# Mutations in a minibinder against a 3-hydroxyacyl-CoA dehydrogenase NAD-binding domain

The binder covers a largely hydrophobic surface of β-strands, flanking helices and loops on its target, a 3-hydroxyacyl-CoA dehydrogenase NAD-binding domain-containing protein from Hyphomicrobiales. The first helix of the 73-residue binder lies across this surface, its third strand pairs with a target strand, and its second helix meets an adjoining loop and helix.

Target sequence: MFKTIGIIGAGQMGCGIAQVSASAGYKVHIYDLTQDRIERGLATINGNLARHVTSGKMTDEERSSTLSLISGSADINDLASSDLVIEAATEDESVKRKIYATVCPVLKPEAIIAT

Starting binder: SRTEKFKALFDIVPELFKEYLKLFEGEEVELEEEFFEDDNGNIVAGSATIYDKNGNILMTLDIYLNENFPEFQ

Backbone model:
């Protein structure tokens, strides 16, 4: 059963996709180059979910469940179990190619990559 | 089969982006999907085009199996 989504990039789009994916019940791992970026991205997701609870769009239990599905690291090997990887880090083609050269060898052959 | 597995996983991606656009940008969107075959009829890639309510393209998603990624040998 498909359950795990990897996200490359802890920017605004990457974090938003991670949040949506976890709210749908997928296990999500966010990868970026530094732990500082990961910590900022996770804080953004936490803040977005807290605002949803305050506004009545989400219960605190739903927030807790969503957060429990999201992890992040600066270790590319943590993406190895992903069934689907979404690249949300850059629009620069030369940077995209470097990212793919680093990521594709660690992923399953049957994994799907969206960019 | 690989084609069936690819199609099942493919459909997840545009739906996640559709929900993202709804929640973070307030956009209700339409999807158009296209699959690409090799000379043997095997699905090797796909794309999804996301349109706003006016018919303008908001984004295009390119989706590959890892083993079929163009720069991976």
């Amino acid at each position: 059963m498909f359950k795990t989504i990897g996200i490359i990039g802890a920017g605004q789009m990457g974090c938003g996709i991670a949040q949506v994916s976890a709210s749908a019940g997928y296990k999500v791992h966010i990868y970026d180059l530094t732990q500082d970026r990961i910590e900022r991205g996770l804080a953004t997701i936490n803040g977005n979910l807290a605002r949803h609870v305050t506004s009545g769009k989400m219960t605190d239990e739903e927030r807790s469940s969503t957060l429990s599905l999201i992890s992040g690291s600066a270790d590319i090997n943590d993406l190895a179990s992903s069934d689907l990887v979404i690249e949300a880090a850059t629009e620069d083609e030369s940077v995209k190619r470097k990212i793919y050269a680093t990521v594709c060898p660690v992923l399953k052959p049957e994994a799907i990559i969206a960019t | 089969s690989r084609t069936e597995k690819f199609k099942a996983l493919f459909d997840i991606v545009p739906e996640l982006f559709k929900e993202y656009l709804k929640l973070f940008e307030g956009e209700e969107v339409e999807l158009e999907e296209e699959f690409f075959e090799d000379d043997n009829g095997n699905i090797v890639a796909g794309s999804a085009t996301i349109y706003d309510k006016n018919g303008n393209i908001l984004m295009t998603l390119d989706i590959y199996l890892n083993e079929n990624f163009p720069e991976f040998q």

None of these binders has been made or tested, and all structures and binding effects are predictions. Each variant is compared with its parent, the best design so far. Residues belong to the binder unless assigned to the target.

## N66V

Scoring places N66V level with the parent in predicted binding, and it is not kept. In the second helix, Asn66 hydrogen-bonds to the backbone of target Cys104, Leu107 and Lys108. Valine gives up those bonds but adds packing against target Leu107, which may compensate.

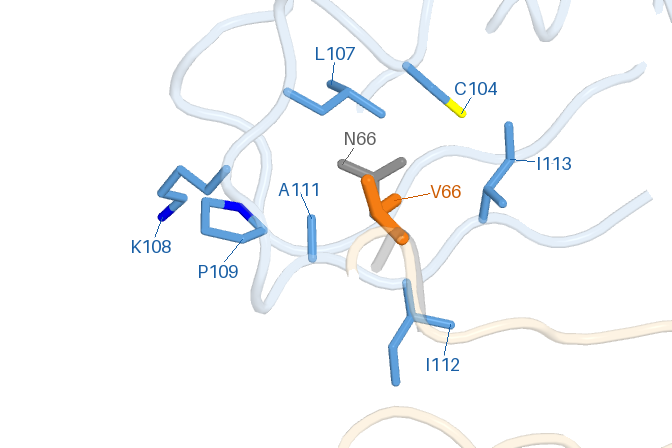
N66V, with the old side chain gray, the new one orange, and target residues including Cys104, Leu107 and Lys108 blue. Throughout, dashed lines are the polar contacts of just the one model drawn; only those that persist from model to model count as bonds in the text.

## L9I

Benchmarked against the parent, L9I ranks about equally for predicted binding and is set aside. This first-helix position keeps its contacts with target Phe2 and Ile112 and adds target Leu84, while Val13 loses target Ala114.

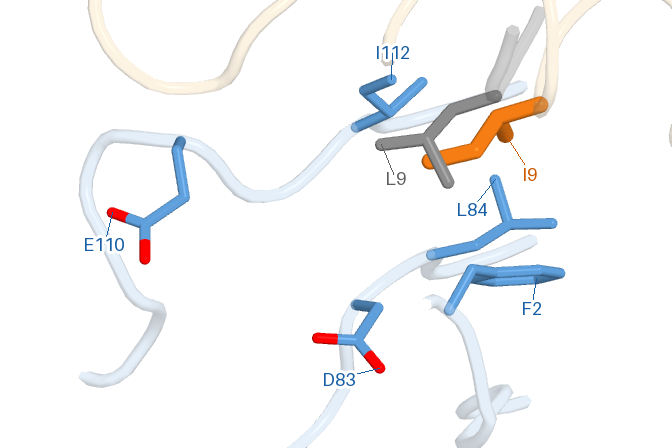
L9I beside target Phe2, Leu84 and Ile112.

## K5H and N66V

Swapping in K5H and N66V is expected to strengthen binding, and both are carried forward. In the first helix, Lys5 has no stable partner, whereas histidine rests against target Glu110 and hydrogen-bonds to its backbone. Val66 again trades side-chain hydrogen bonds for packing. Since N66V alone is neutral, the gain probably depends on His5.

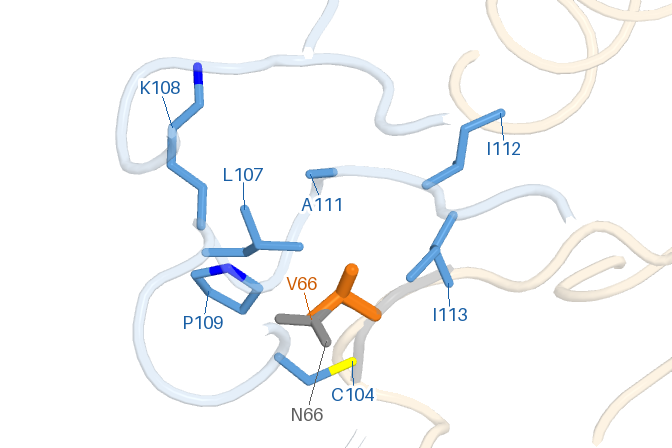
N66V among target Cys104, Leu107, Ala111 and Ile113.

## F17A and E67D

With F17A and E67D, the modelled interface is likely far worse than the parent's. In the parent, Phe17 reaches from the first helix to target Ile17 and Ile86, and Glu67 meets target Pro109. The variant cannot be placed reliably, so its contacts are unknown. Removing the ring may leave a hydrophobic cavity, although E67D could also contribute.

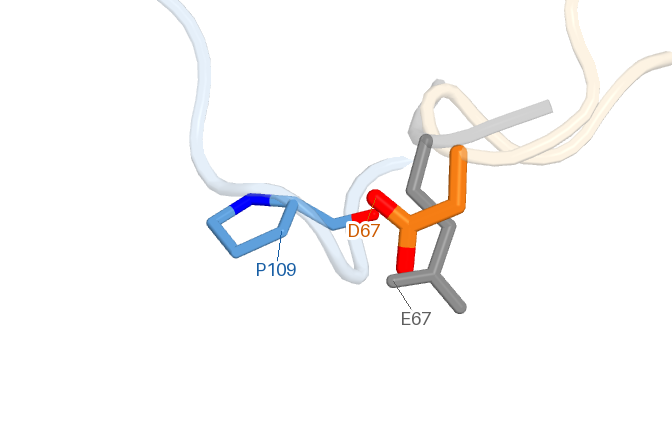
E67D beside target Pro109.

## F17I and E19I

Predictions put F17I with E19I on a par with the parent, which stays. The isoleucine at position 17 keeps target Ile17 but loses target Ile86, and the one at 19 lies against target Val20 as glutamate does. A ring at 17 thus seems dispensable in this pairing.

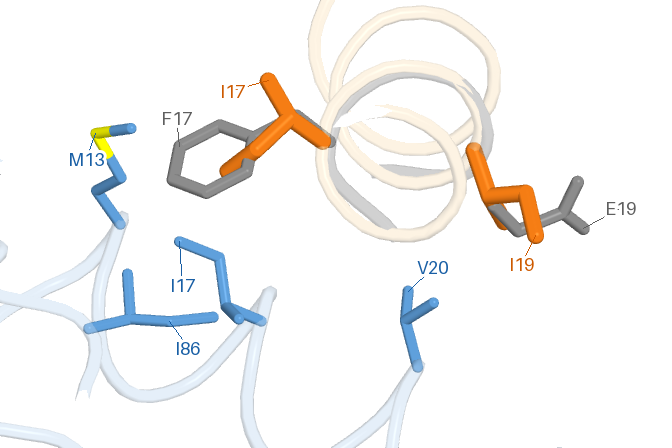
F17I and E19I with target Ile17, Val20 and Ile86.

## Y64A and E71D

Against the parent, Y64A with E71D ranks about equally for computed binding and is not adopted. Position 64 pairs with target Ile113 through the backbone, which alanine can also do. Glu71 only grazes target Arg97, so aspartate has little to lose.

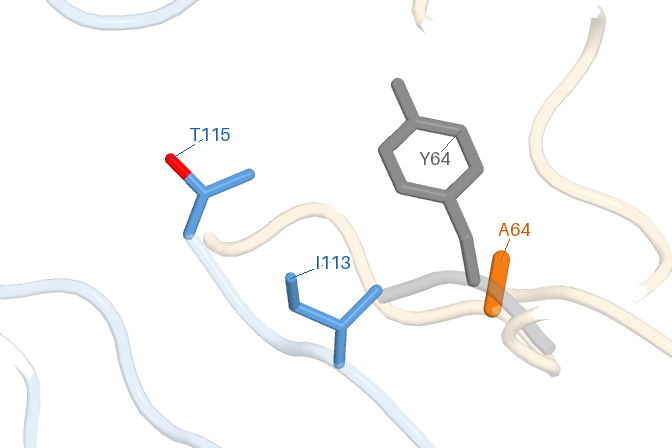
Y64A beside target Ile113 and Thr115.

## L16E and L65Y

Introducing L16E and L65Y is predicted to leave a much weaker binder. Glu16 keeps leucine's contact with target Ser21 but brings a charge near hydrophobic side chains, where shedding water may be costly. Tyr65, on the third strand, adds target Ile112, while His5 loses its packing against target Glu110. Either mutation could be responsible.

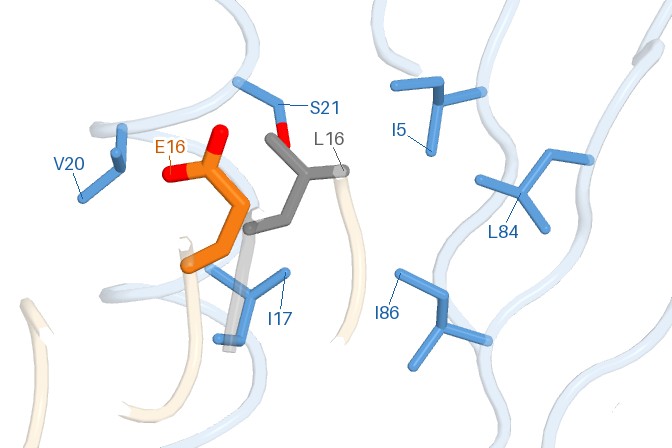
L16E near target Ile5, Val20, Ser21 and Ile86.

## E25D and L65F

The computed interface for E25D with L65F is likely worse than the parent's. Neither acid at position 25 steadily engages the target. Phe65 keeps target Glu110 and adds target Ile112, which Val66 loses. The ring may crowd its neighbours, though its effect is not isolated.

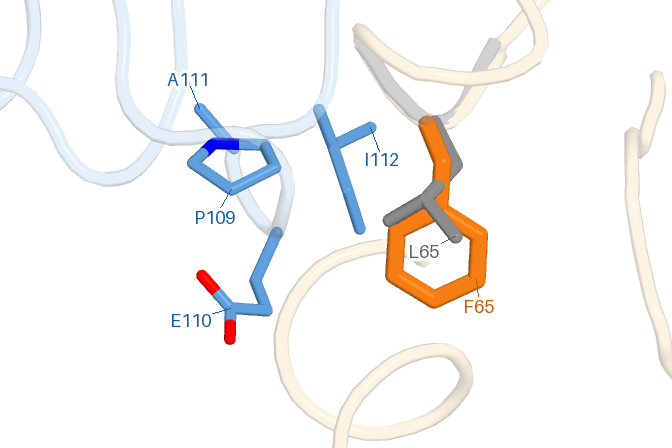
L65F beside target Glu110 and Ile112.

## F69I

F69I scores level with the parent for predicted binding and is not retained. Phe69, in the second helix, lies against target Tyr100 and Cys104, while isoleucine only brushes target Cys104 and Ile113. The aromatic packing apparently contributes little.

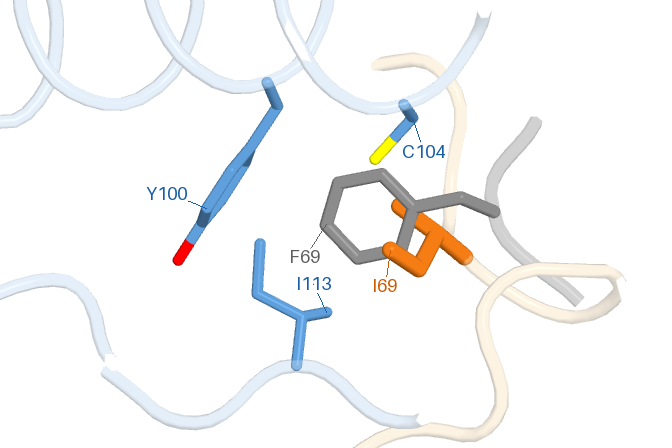
F69I with target Tyr100, Cys104 and Ile113.

## Y20L and V66M

Compared with the parent, Y20L with V66M ranks lower for predicted binding. Tyr20 spans Met13, Gly16 and Ile17 on a target helix, and leucine misses the last of these. Met66 keeps valine's partners except target Ile112. Both replacements are hydrophobic, suggesting a poorer fit in shape at one or both sites.

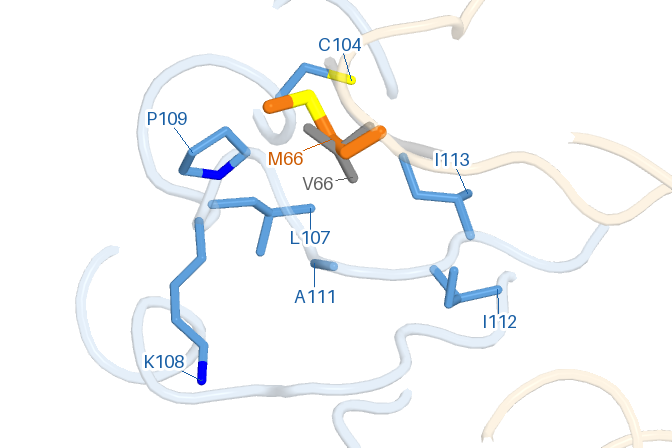
V66M among target Cys104, Leu107, Ile112 and Ile113.

## Y64P and E67K

Substituting Y64P and E67K is expected to weaken binding. The backbone bonds to target Ile113 and Pro109 persist, although Val66 loses target Pro109. Proline lacks an amide hydrogen and may strain the strand where alanine does not, but the charge reversal at 67 could also matter.

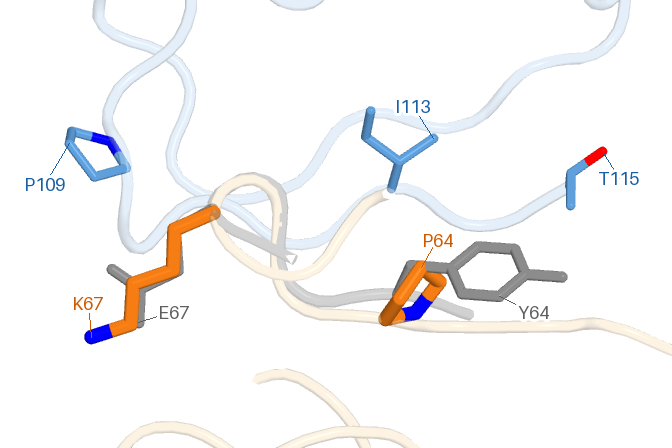
Y64P and E67K with target Pro109, Ile113 and Thr115.

## L9G and I63V

With L9G and I63V, the modelled interface is likely far better than the parent's, and both are carried forward. Leu9 rests on target Ile112, which glycine scarcely reaches, and His5 and Ala8 now meet target Phe2. On the third strand, Val63 keeps target Ala114 but releases target Ile112. Less bulk may let the first helix settle closer, though neither mutation can be credited alone.

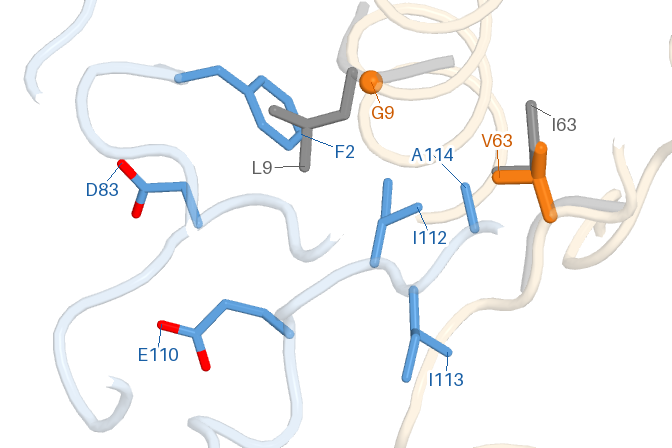
L9G and I63V near target Phe2, Ile112 and Ala114.

## H5R and D62N

Scoring puts H5R with D62N far below the parent in predicted binding. Arg5 still touches target Glu110 but loses histidine's hydrogen bond there and its contact with target Phe2. Asn62 preserves the backbone pairing with target Thr115, making position 5 the likelier cause.

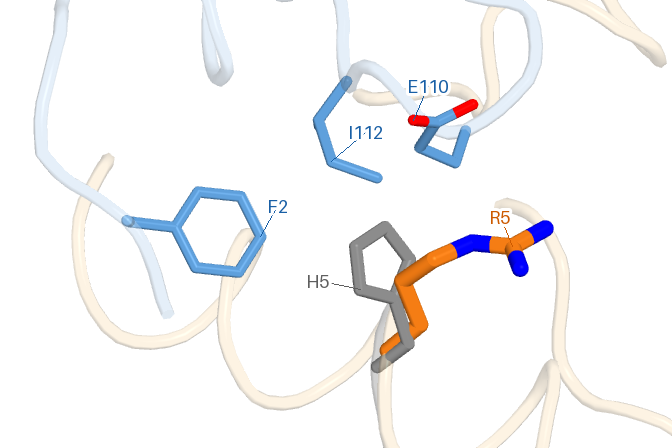
H5R with target Phe2, Glu110 and Ile112.

## F6Y and E67I

Set against the parent, F6Y with E67I ranks lower for computed binding. Tyr6, with its added hydroxyl, retains little of phenylalanine's contact with target Ile112. Ile67 loses glutamate's backbone bond to target Pro109 and most of the packing there. Either loss could explain the decline.

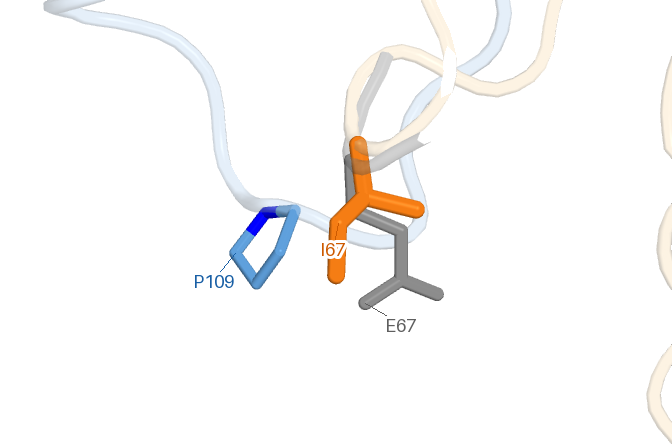
E67I beside target Pro109.

## L16V and L65F

Swapping in L16V and L65F is predicted to weaken binding greatly. The shorter Val16, a poorer helix former, contacts target Val20 instead of target Ser21. Phe65 again reaches target Ile112, and His5 loses its packing against target Glu110. Every variant with a ring at 65 fares poorly, but always alongside another mutation.

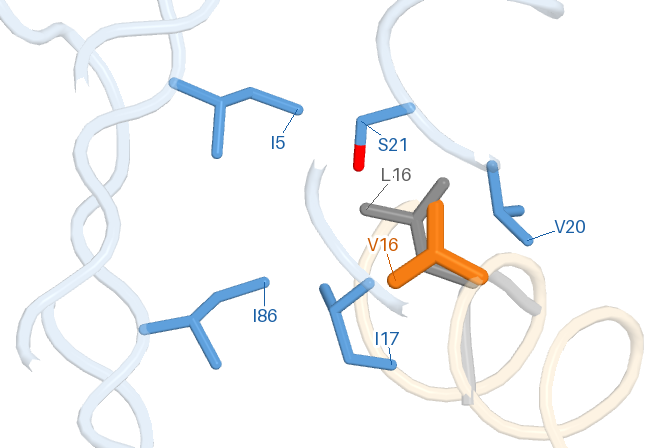
L16V near target Ile17, Val20 and Ser21.

## H5R and L23E

The computed interface for H5R with L23E is likely far worse than the parent's. Late in the first helix, Leu23 only skims target Val20 and His52, whereas glutamate hydrogen-bonds to that histidine. Arg5 again loses target Phe2 and the bond to target Glu110, adding to the evidence against arginine here.

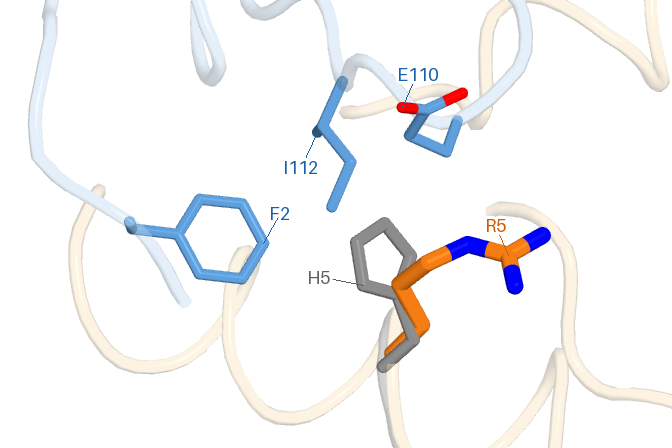
H5R beside target Phe2 and Glu110.

## F17H

Predicted binding places F17H above the parent, and it is carried forward. Histidine contacts target Ile17 and Ile86 just as phenylalanine does. Elsewhere, Asp62 gains packing with target Thr115 and Val66 with target Pro109, while His5 and Phe72 lose some. The smaller, more polar ring may fit better, but the contacts do not clearly explain the gain.

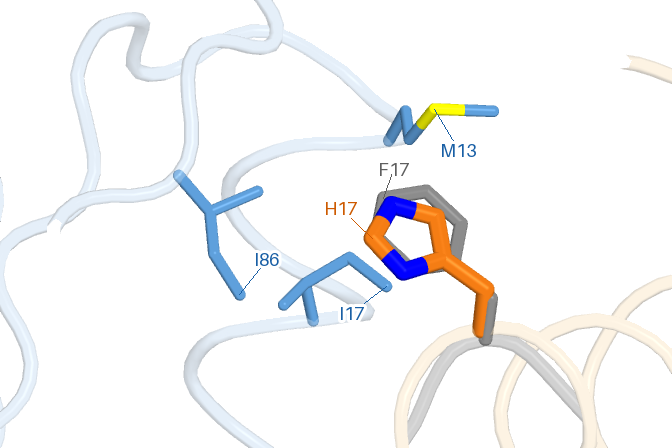
F17H with target Met13, Ile17 and Ile86.

## L16I and E19R

Benchmarked against the parent, L16I with E19R ranks about equally for predicted binding and is not kept. Position 16 stays hydrophobic and the same size, exchanging target Ser21 for target Ile17. Arg19 lies against target Val20 as glutamate does, suggesting that charge matters little there.

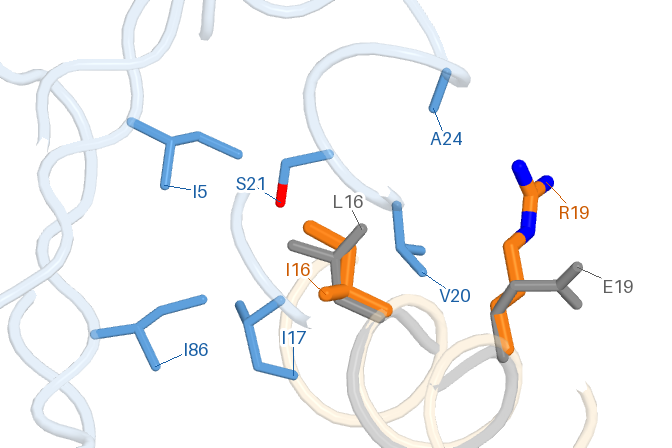
L16I and E19R near target Ile17, Val20 and Ser21.

## E19A and L23E

Introducing E19A and L23E is expected to leave an equally good binder, so the parent stands. Ala19 still reaches target Val20. In place of leucine's light touch, Glu23 lies against target Val20, hydrogen-bonds to target His52 and forms a salt bridge with target Lys57. These bonds may only repay the cost of displacing water. The tolerance of L23E here points further to Arg5 in their earlier pairing.

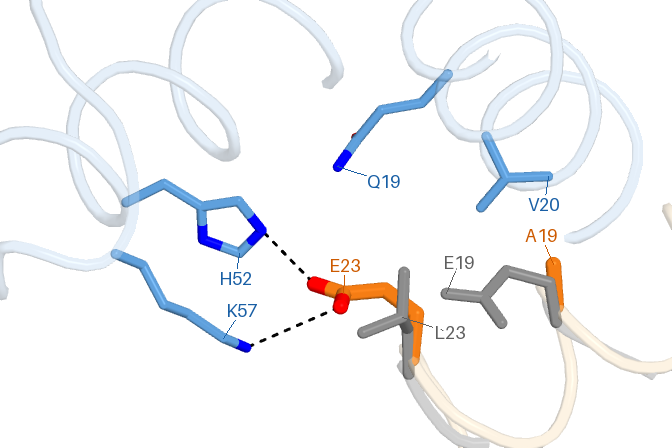
E19A and L23E with target Val20, His52 and Lys57.

## K5H, L9G, F17H, I63V and N66V together

The best design carries these five mutations. It ranks far above the starting binder in predicted binding, and its interface is modelled with confidence.

Final binder: SRTEHFKAGFDIVPELHKEYLKLFEGEEVELEEEFFEDDNGNIVAGSATIYDKNGNILMTLDVYLVENFPEFQ

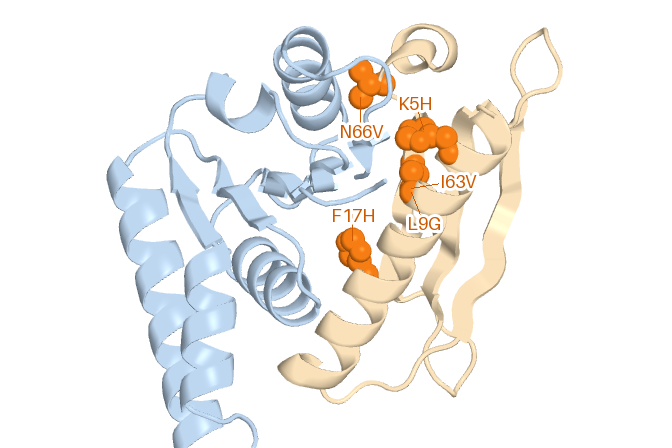
The final complex, with the target pale blue, the binder pale orange and the side chains that differ from the start as orange spheres.

## What the predictions favor

The predictions favor a mostly hydrophobic first-helix face, with Phe6, Ile12, Val13, Leu16 and Tyr20 covering the target's strands and neighbouring helix. Histidine is the preferred residue among those tried at 5, where it links target Phe2 and the Glu110 backbone, and at 17, against target Ile17 and Ile86. The largest gain comes from reducing bulk near target Ile112, with Gly9 and Val63 together.

Positions 62, 64, 66 and 67 supply backbone hydrogen bonds to target Thr115, Ile113, Ala111 and Pro109, and a compact valine suits 66. Position 19 accepts varied side chains, 69 accepts isoleucine, and new polar bonds from 23 bring no evident benefit.

The predictions argue most consistently against arginine at 5 and aromatic rings at 65. They also disfavor variants with glutamate or valine at 16, alanine at 17 or proline at 64, and the pairs Y20L with V66M and F6Y with E67I. All of these cautions come from double mutants, so the share of each mutation remains an inference.